Biochemist: What is the target, and where is its site?

Structural biologist: It is bacterial copper resistance protein C. The site spans several loops and some strand residues, mixing hydrophobic and charged side chains. Every structure and binding change here is computed, not measured.

Biochemist: The target sequence is: MSILNIRSFWTKLSALVVLFVGMSCQQALAHAHLKDQTPAENTTIETAPQAITLSFSERIELGFSQVKLIGPEKSAVKTGKLALDPETKTQLILPVEGQLVAGKYRVDWSVLSVDGHKTKGVYSFTVR

The starting antibody Fv is: VH: QITLKESGPTLVKPTQTLTLTCTFSGFSFSKDDVILSWIRQPPGKALEWLASILSDDDKPYNPSLKSRLTVTKDTSKNQVVLTMTNMDPVDTATYYCARRKQKDKIYWGQGTLVTVSS VL: DIQMTQSPSSLSTSVGDRVTITCRASQDIEDYLAWYQQKPGKAPKLLIYDADKLQSGVASRFSGSGSGTDFTFTISSLQPEDVATYFCQQGGSQPMTFGQGTKLEIK

The predicted pose of the binder on its target:
């Protein structure tokens, strides 16, 4: 076996180990972490979304979870009933009812993982 | 060995304030992520959730009763206290405290009957 | 608030019979539904969570099914110790709410 083949093998093995460790870390964490959101944090969007979505690293329990959308200058925003994606149970969906005025919006979220761990956070996005 | 026990008055007059204490063992709010809930059951009727208190001190209340309810915890005594103001005969019920961490791990106290009458 | 409607309100049947109890939610609650057993003078006992998952230590004759708004609880072969009131509980929206119960008796 040439030295290039040995180095290539170790490179592939190292990539596999990193992936496995990443998967193990996800499984070892009992707390839900926000992985993704739409609209994304700190972005400016042209068109008001029909819903705010928050995707988490863990399954969450809807009955003890909250998402609050706060408009510019703490103005009220009309939203629908908070829902959870039924297939994965890892994505919260907050319907936005009506048009969003231009300005900076804040999303306050608080979730309970199915393991009983509470986590919370805040982020913002802007509507032009 | 998780145990919970409700204590407090068994007879309360209309308009008085009810104070119930849930004394527990086998878990701690400081070491565990838990939800402790107060739930009542009028005789022959459905259970009604009143309030919960979480380890992070989040305190969701039933909106229909929120103005009358206060829940607090005393971690040094392993106690959670429910206060309900302006009691009325329709509030006659068995009052339970219940603890869960995961959906499938719920522990109930034996309950305490509170009668509201003149 | 989500209303939970159970049917029937009471049921009298024989040992060994199959028992079916239904629960209907006024809104879609996906599978956030639990079934409880309650004997007189006792606290409720959790039997089924997430609509169809059997709680540890609960006999396999108990089962649940359904999603959305319509749910079914089944005892495959009624035993004498199953005389109790059974009720559902939704956890899909605050406030959590409970069915009024089905009183199960033996003829």
């Amino acid at each position: 076996m040439s030295i290039l083949n040995i180095r290539s093998f170790w490179t592939k093995l190292s990539a596999l180990v990193v992936l496995f460790v990443g998967m193990s870390c996800q499984q070892a964490l009992a707390h839900a972490h926000l992985k993704d959101q739409t609209p994304a944090e700190n972005t400016t969007i042209e068109t008001a979304p029909q819903a705010i979505t928050l995707s988490f690293s863990e399954r969450i329990e809807l009955g003890f979870s909250q998402v609050k959308l706060i408009g510019p200058e703490k103005s009220a925003v009309k939203t629908g009933k908070l829902a959870l994606d039924p297939e994965t149970k890892t994505q919260l969906i907050l319907p936005v009812e009506g048009q969003l005025v231009a300005g900076k919006y804040r999303v306050d979220w608080s979730v309970l993982s199915v393991d009983g761990h509470k986590t919370k956070g805040v982020y913002s996005f802007t509507v032009r | 060995q998780i145990t919970l026990k409700e204590s407090g008055p068994t007879l309360v007059k209309p308009t008085q304030t009810l104070t119930l204490t849930c004394t527990f063992s086998g878990f701690s709010f400081s070491k565990d992520d838990v939800i402790l809930s107060w739930i009542r059951q009028p005789p022959g009727k459905a259970l009604e959730w009143l309030a919960s208190i979480l380890s992070d001190d989040d305190k969701p209340y039933n909106p229909s009763l929120k103005s009358r309810l206060t829940v607090t915890k005393d971690t040094s005594k392993n106690q959670v206290v429910l206060t309900m103001t302006n009691m009325d005969p329709v509030d006659t019920a068995t009052y339970y405290c219940a603890r869960r961490k995961q959906k499938d791990k719920i522990y109930w106290g034996q309950g305490t009957l509170v009668t509201v009458s003149s | 608030d989500i209303q939970m409607t159970q049917s029937p309100s009471s049921l009298s049947t024989s040992v060994g019979d199959r028992v079916t109890i239904t629960c209907r939610a006024s809104q879609d609650i996906e599978d956030y539904l639990a079934w409880y057993q309650q004997k007189p003078g006792k606290a409720p006992k959790l039997l089924i969570y997430d609509a169809d998952k059997l709680q540890s230590g609960v006999a396999s004759r108990f089962s649940g099914s359904g999603s959305g708004t319509d749910f079914t609880f089944t005892i495959s072969s009624l035993q004498p110790e199953d005389v109790a009131t059974y009720f559902c509980q939704q956890g899909g929206s605050q406030p959590m709410t409970f069915g009024q119960g089905t009183k199960l008796e033996i003829k």

Numbering runs sequentially along each chain. HC and LC mark the binder's heavy and light chains, and unmarked residues are the target's. What does HC L54W do to binding?

Structural biologist: It is predicted to impair binding. HC L54 rests against F64 and K118, whereas tryptophan yields no reliable pose, perhaps because it is too bulky. The starting design remains the incumbent, our best so far.

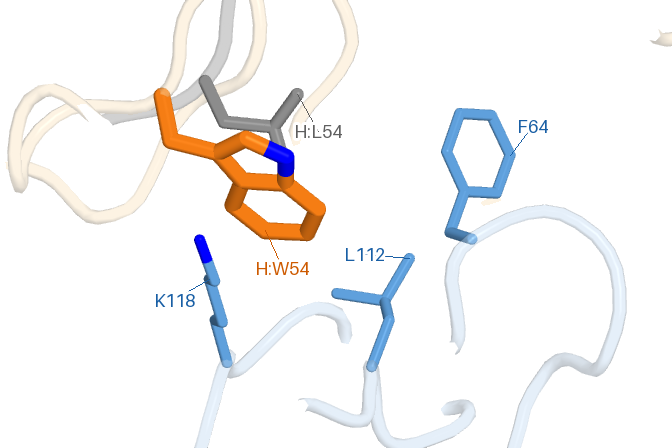
HC L54W is shown near target F64, L112 and K118, with the old side chain gray, the new one orange and target residues blue. Throughout, dashed lines are the polar contacts of just the one model drawn; the text goes by what most predictions agree on, which may be fewer bonds.

Biochemist: Do LC E30I and LC Y32F leave the target bound more firmly?

Structural biologist: Yes, far more firmly in the model, and both carry forward. LC I30 keeps glutamate's contact with P86 and adds L84, while LC F32 keeps L84 but loses L62. Less polar side chains plausibly suit this hydrophobic patch, though the credit cannot be divided.

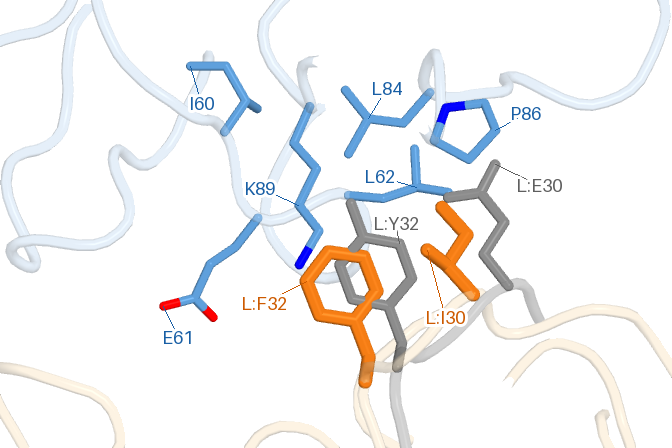
LC E30I and LC Y32F are shown with target L62, L84 and P86.

Biochemist: Does HC S55Y favour or disfavour binding?

Structural biologist: It is predicted to do neither, so the incumbent stays. Serine has no stable contact, while tyrosine lies against K118 and hydrogen-bonds to its backbone. Extra contacts need not bring a gain.

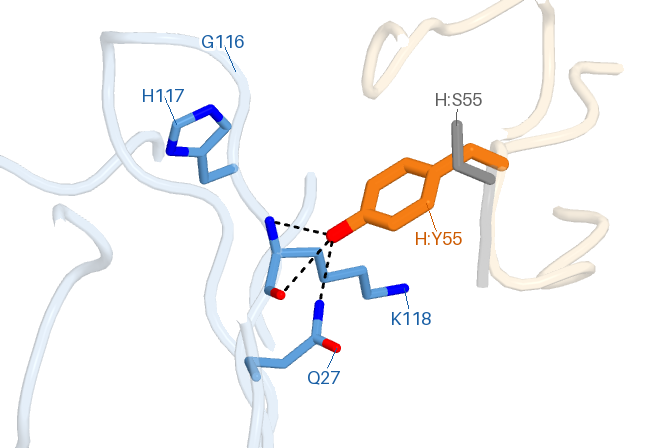
HC S55Y is shown with target G116, H117 and K118.

Biochemist: Explain what LC I30T with LC G92P does.

Structural biologist: The pair impairs predicted binding. Threonine keeps P86 but loses L84. Where glycine grazes L62 and G63, proline makes a backbone hydrogen bond with G63. The pose shifts too, and LC F32 meets K89. Lost hydrophobic packing may outweigh these additions.

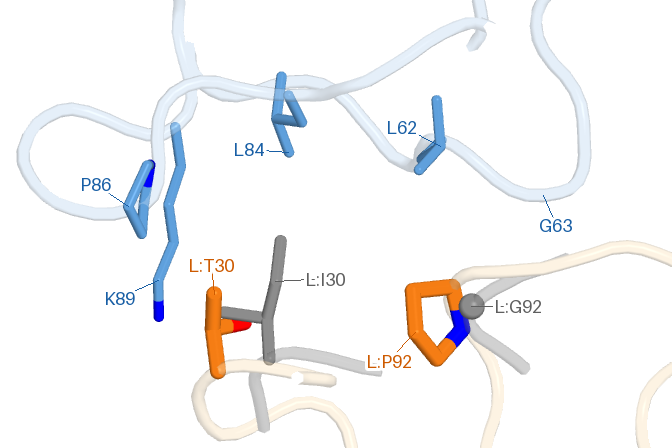
LC I30T and LC G92P are shown with target G63, L84 and P86.

Biochemist: Is the target held more firmly with LC G92Y alone?

Structural biologist: Yes, the computed hold is firmer, making this the incumbent. Tyrosine also makes the backbone bond with G63, and it packs against L62, which probably explains the gain despite a lost hydrogen bond between LC Q27 and K81.

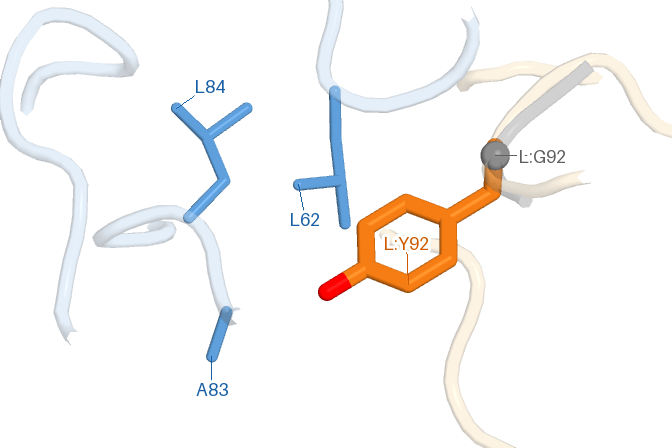
LC G92Y is shown with target L62, A83 and L84.

Biochemist: Comment on whether HC I35V favours binding.

Structural biologist: It disfavours binding in the model. Both residues touch F64, but the smaller valine may fit less snugly. Elsewhere, HC D56 gains contact with K120 and LC I30 loses L84.

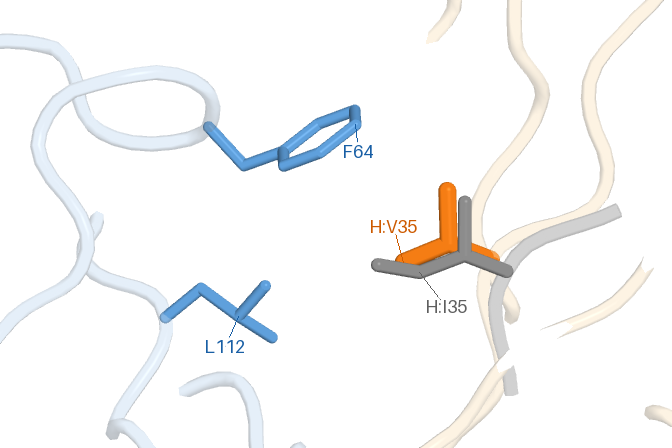
HC I35V is shown with target F64 and L112.

Biochemist: What do HC D33S and HC D58L do together?

Structural biologist: They are expected to impair binding. Serine stays against H117 but trades aspartate's hydrogen bond there for bonds to the G116 and K118 backbone. Leucine gives up a salt bridge to K118, merely brushing it and Q66, and LC I30 loses L84. The missing charge pair is one likely cost.

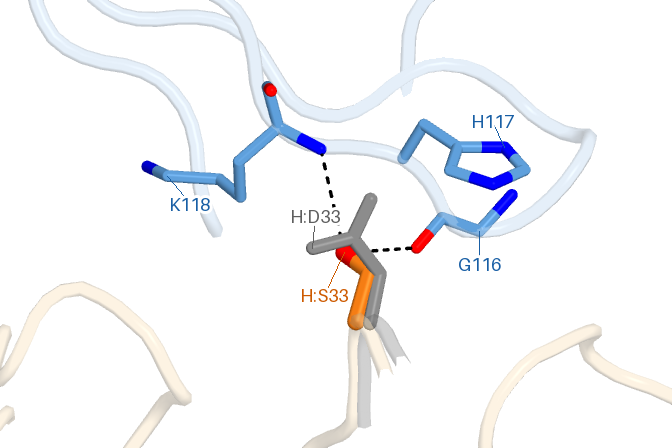
HC D33S is shown with target G116, H117 and K118.

Biochemist: Does a design with HC I35L, HC D56T and LC I30V grip more firmly than the incumbent?

Structural biologist: No, far less firmly, by prediction. In the incumbent, HC I35 touches F64, HC D56 pairs with K118, and LC I30 covers L84 and P86. The new pose is too uncertain to show which edit matters.

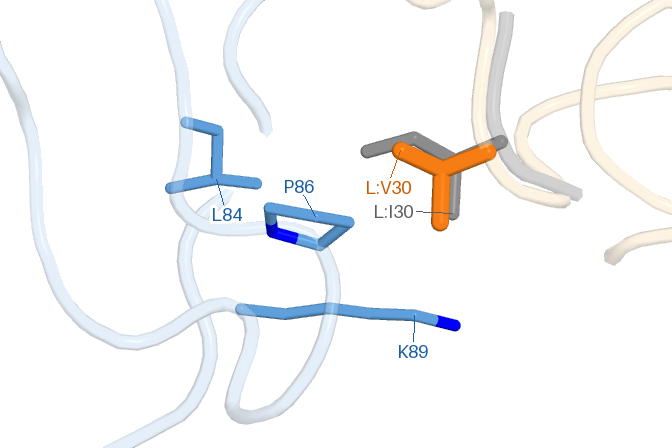
LC I30V is shown with target L84, P86 and K89.

Biochemist: Do LC Q27Y and LC M96R work for or against binding?

Structural biologist: Against it, in the model. Tyrosine loses glutamine's faint touch on K81. Arginine keeps methionine's contact with F64 and adds a salt bridge to E61. Burying a charge beside that ring may cost more than the bridge returns, but neither edit is isolated.

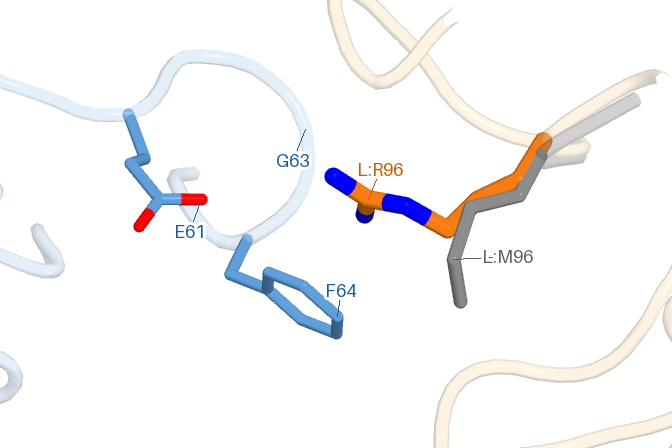
LC M96R is shown with target E61, G63 and F64.

Biochemist: Explain the effect of HC I35V, HC K101T and LC D31E.

Structural biologist: They greatly impair predicted binding. Beforehand, HC I35 meets F64, HC K101 skims D115 and G116, and LC D31 pairs with K89. Afterwards, no trustworthy pose emerges. Valine is already unfavourable alone, and the other edits may deepen the loss.

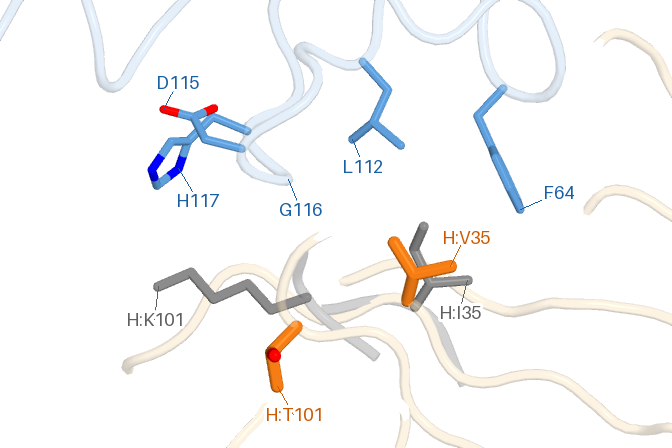
HC I35V and HC K101T are shown with target F64, L112, D115 and G116.

Biochemist: I'm curious whether HC L54R, HC D56G and LC D31L tighten the hold.

Structural biologist: No, the modelled hold is far weaker. The edits remove the aspartates paired with K118 and K89, and replace the leucine against F64 and K118 with a positive charge. Poorer charge matching is plausible, though the new contacts cannot be placed confidently.

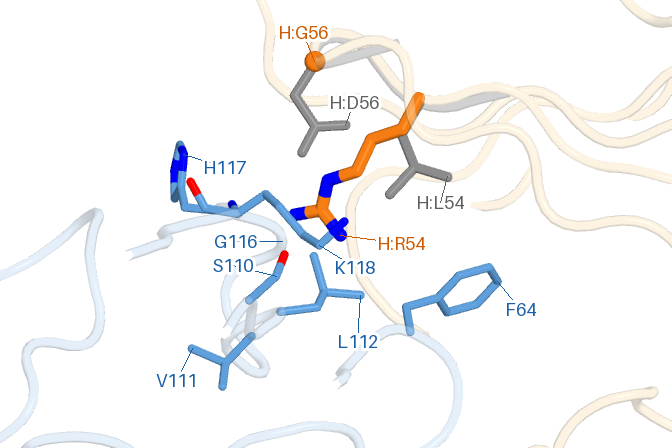
HC L54R and HC D56G are laid onto the earlier design's pose near target F64, L112 and K118.

Biochemist: Is binding favoured by HC I35L with HC R100K?

Structural biologist: It is strongly disfavoured in the prediction. HC I35 sits against F64 and HC R100 forms a salt bridge with E61, but their replacements give no dependable pose. Both edits conserve chemistry, so shape or reach may matter at one or both positions.

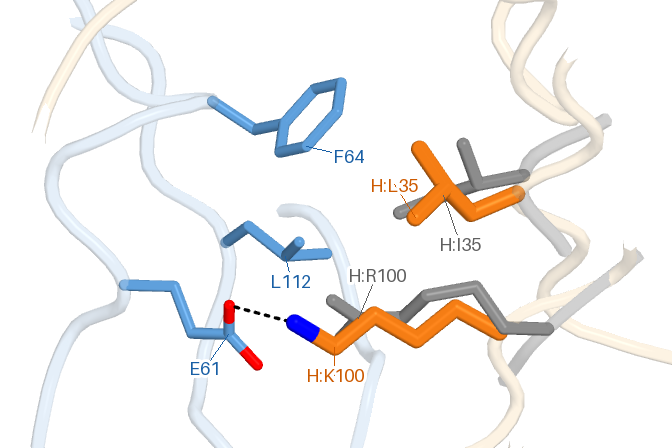
HC I35L and HC R100K are shown with target E61, F64 and L112.

Biochemist: What happens with LC F32I and LC Q94L?

Structural biologist: They enhance predicted binding, and this design becomes the incumbent. Isoleucine only grazes L84, where phenylalanine contacts both it and E61. Leucine loses glutamine's hydrogen bond to the G63 backbone but extends the packing from G63 to F64. Covering F64 may compensate for those losses, although the edits are only seen together.

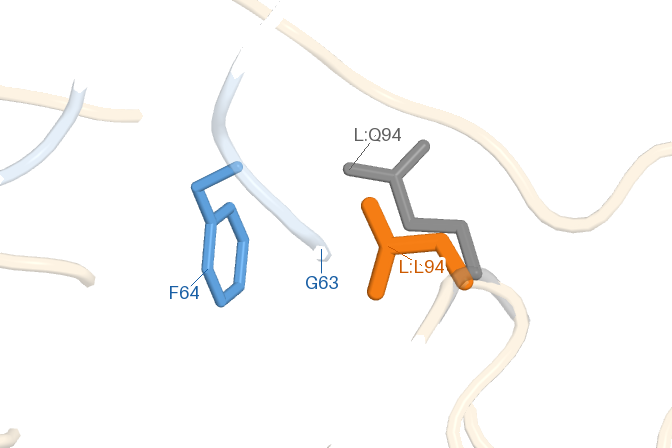
LC Q94L is shown with target G63 and F64.

Biochemist: Do HC Q102G, HC K103Y and LC S93N give a firmer complex?

Structural biologist: Yes, firmer as computed, and all three join the incumbent. Glycine exchanges glutamine's contact with D115 for a backbone hydrogen bond with V114. Tyrosine spreads across R59, E61 and V114, where lysine meets only E61. Asparagine settles against L62, whereas serine just brushes G63. HC D33, HC L54 and HC D56 gain packing against G116, L112 and K118 respectively, while LC Y92 loses its G63 bond. The broader packing probably helps.

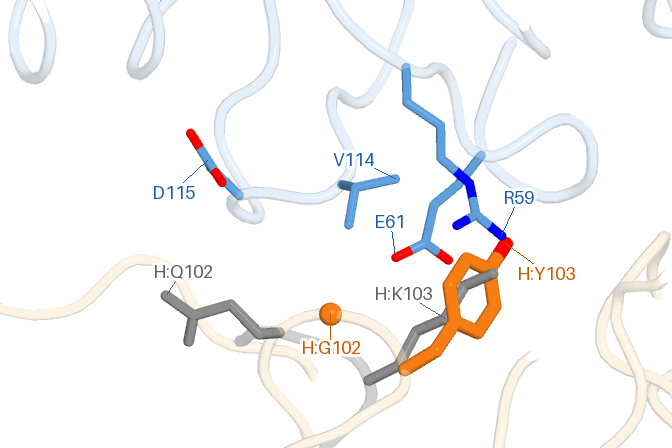
HC Q102G and HC K103Y are shown with target R59, E61, V114 and D115.

Biochemist: Comment on whether HC D33T, LC D50L and LC N93S favour binding.

Structural biologist: They are predicted to disfavour it. Threonine keeps G116 but loses H117, leucine forfeits the R59 salt bridge, and serine loosens from L62. HC L54 also loses L112, HC G102 its V114 bond, and HC Y103 its R59 contact. New links from HC K101 to G116, LC D31 to R59 and LC Y92 to G63 apparently fail to compensate.

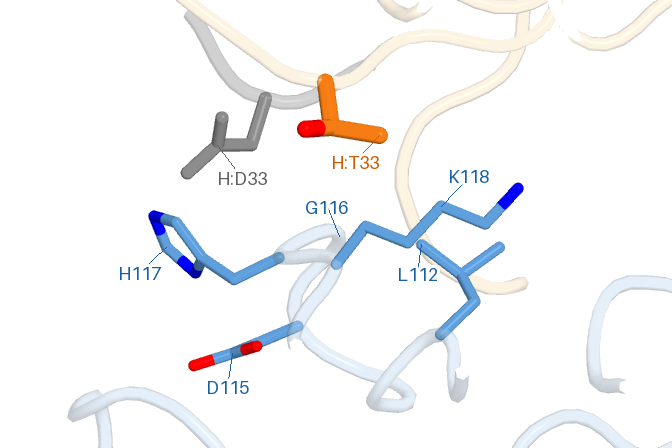
HC D33T is shown with target G116, H117 and K118.

Biochemist: What does LC Y92A do?

Structural biologist: It severely impairs modelled binding. In the incumbent, tyrosine lies against L62 and L84 and hydrogen-bonds to the L84 backbone. Alanine offers only a backbone bond with G63. LC I30 and LC I32 also lose K89, and HC L54 loses L112, though HC D56 gains a salt bridge to K120. This suggests the tyrosine side chain is an anchor.

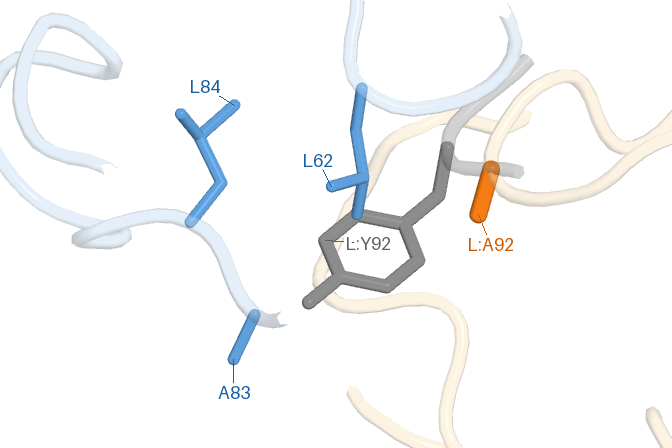
LC Y92A is shown with target L62, A83 and L84.

Biochemist: Is the target bound more firmly with LC I30M and LC D50S?

Structural biologist: No, less firmly in the prediction. Methionine retains isoleucine's contacts with L84, P86 and K89, but serine loses the R59 salt bridge, a plausible cause that is not isolated. HC D33 also loses G116, HC L54 loses L112, and HC D56 trades packing against K118 for a salt bridge to K120.

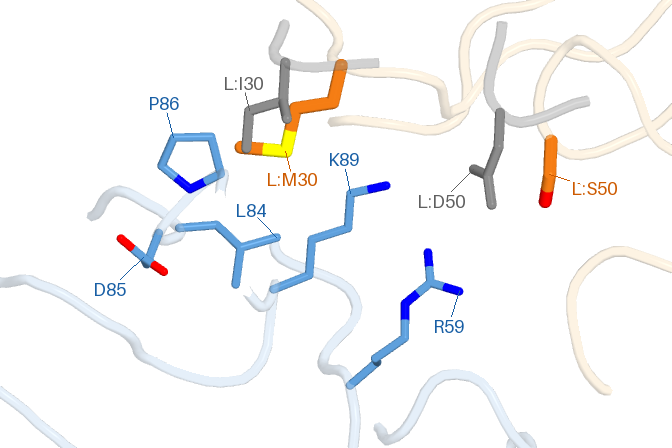
LC I30M and LC D50S are shown with target R59, L84, P86 and K89.

Biochemist: Which design is best overall?

Structural biologist: The one carrying HC Q102G and HC K103Y with LC E30I, LC Y32I, LC G92Y, LC S93N and LC Q94L. It is predicted to bind far better than the start, with a confidently modelled interface.

Its sequence is: VH: QITLKESGPTLVKPTQTLTLTCTFSGFSFSKDDVILSWIRQPPGKALEWLASILSDDDKPYNPSLKSRLTVTKDTSKNQVVLTMTNMDPVDTATYYCARRKGYDKIYWGQGTLVTVSS VL: DIQMTQSPSSLSTSVGDRVTITCRASQDIIDILAWYQQKPGKAPKLLIYDADKLQSGVASRFSGSGSGTDFTFTISSLQPEDVATYFCQQGYNLPMTFGQGTKLEIK

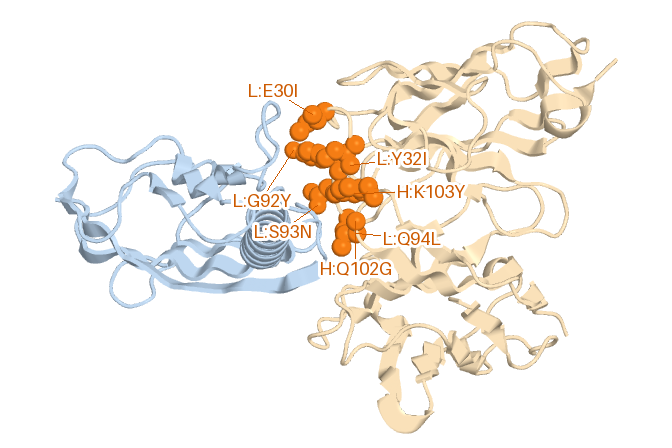
The whole final complex is shown with the target pale blue, the binder pale orange and side chains that differ from the start as orange spheres.

Biochemist: So what does this target want from a binder?

Structural biologist: The predictions favour hydrophobic cover for two patches. Around L62, L84 and P86, that means tyrosine at LC 92, the best-supported single choice, with isoleucine at LC 30. Around F64 and L112, it means isoleucine at HC 35 and leucine at HC 54 and LC 94. Beside V114, they favour HC G102 together with an aromatic HC Y103.

They also favour keeping the polar partners: HC D56 and HC D58 for K118, LC D31 for K89, LC D50 for R59, HC R100 for E61, and HC D33 for H117, although that evidence comes from combined edits. They argue against stripping those charges, cutting back LC Y92, putting tryptophan at HC 54, or assuming that a conservative swap at HC 35 is harmless.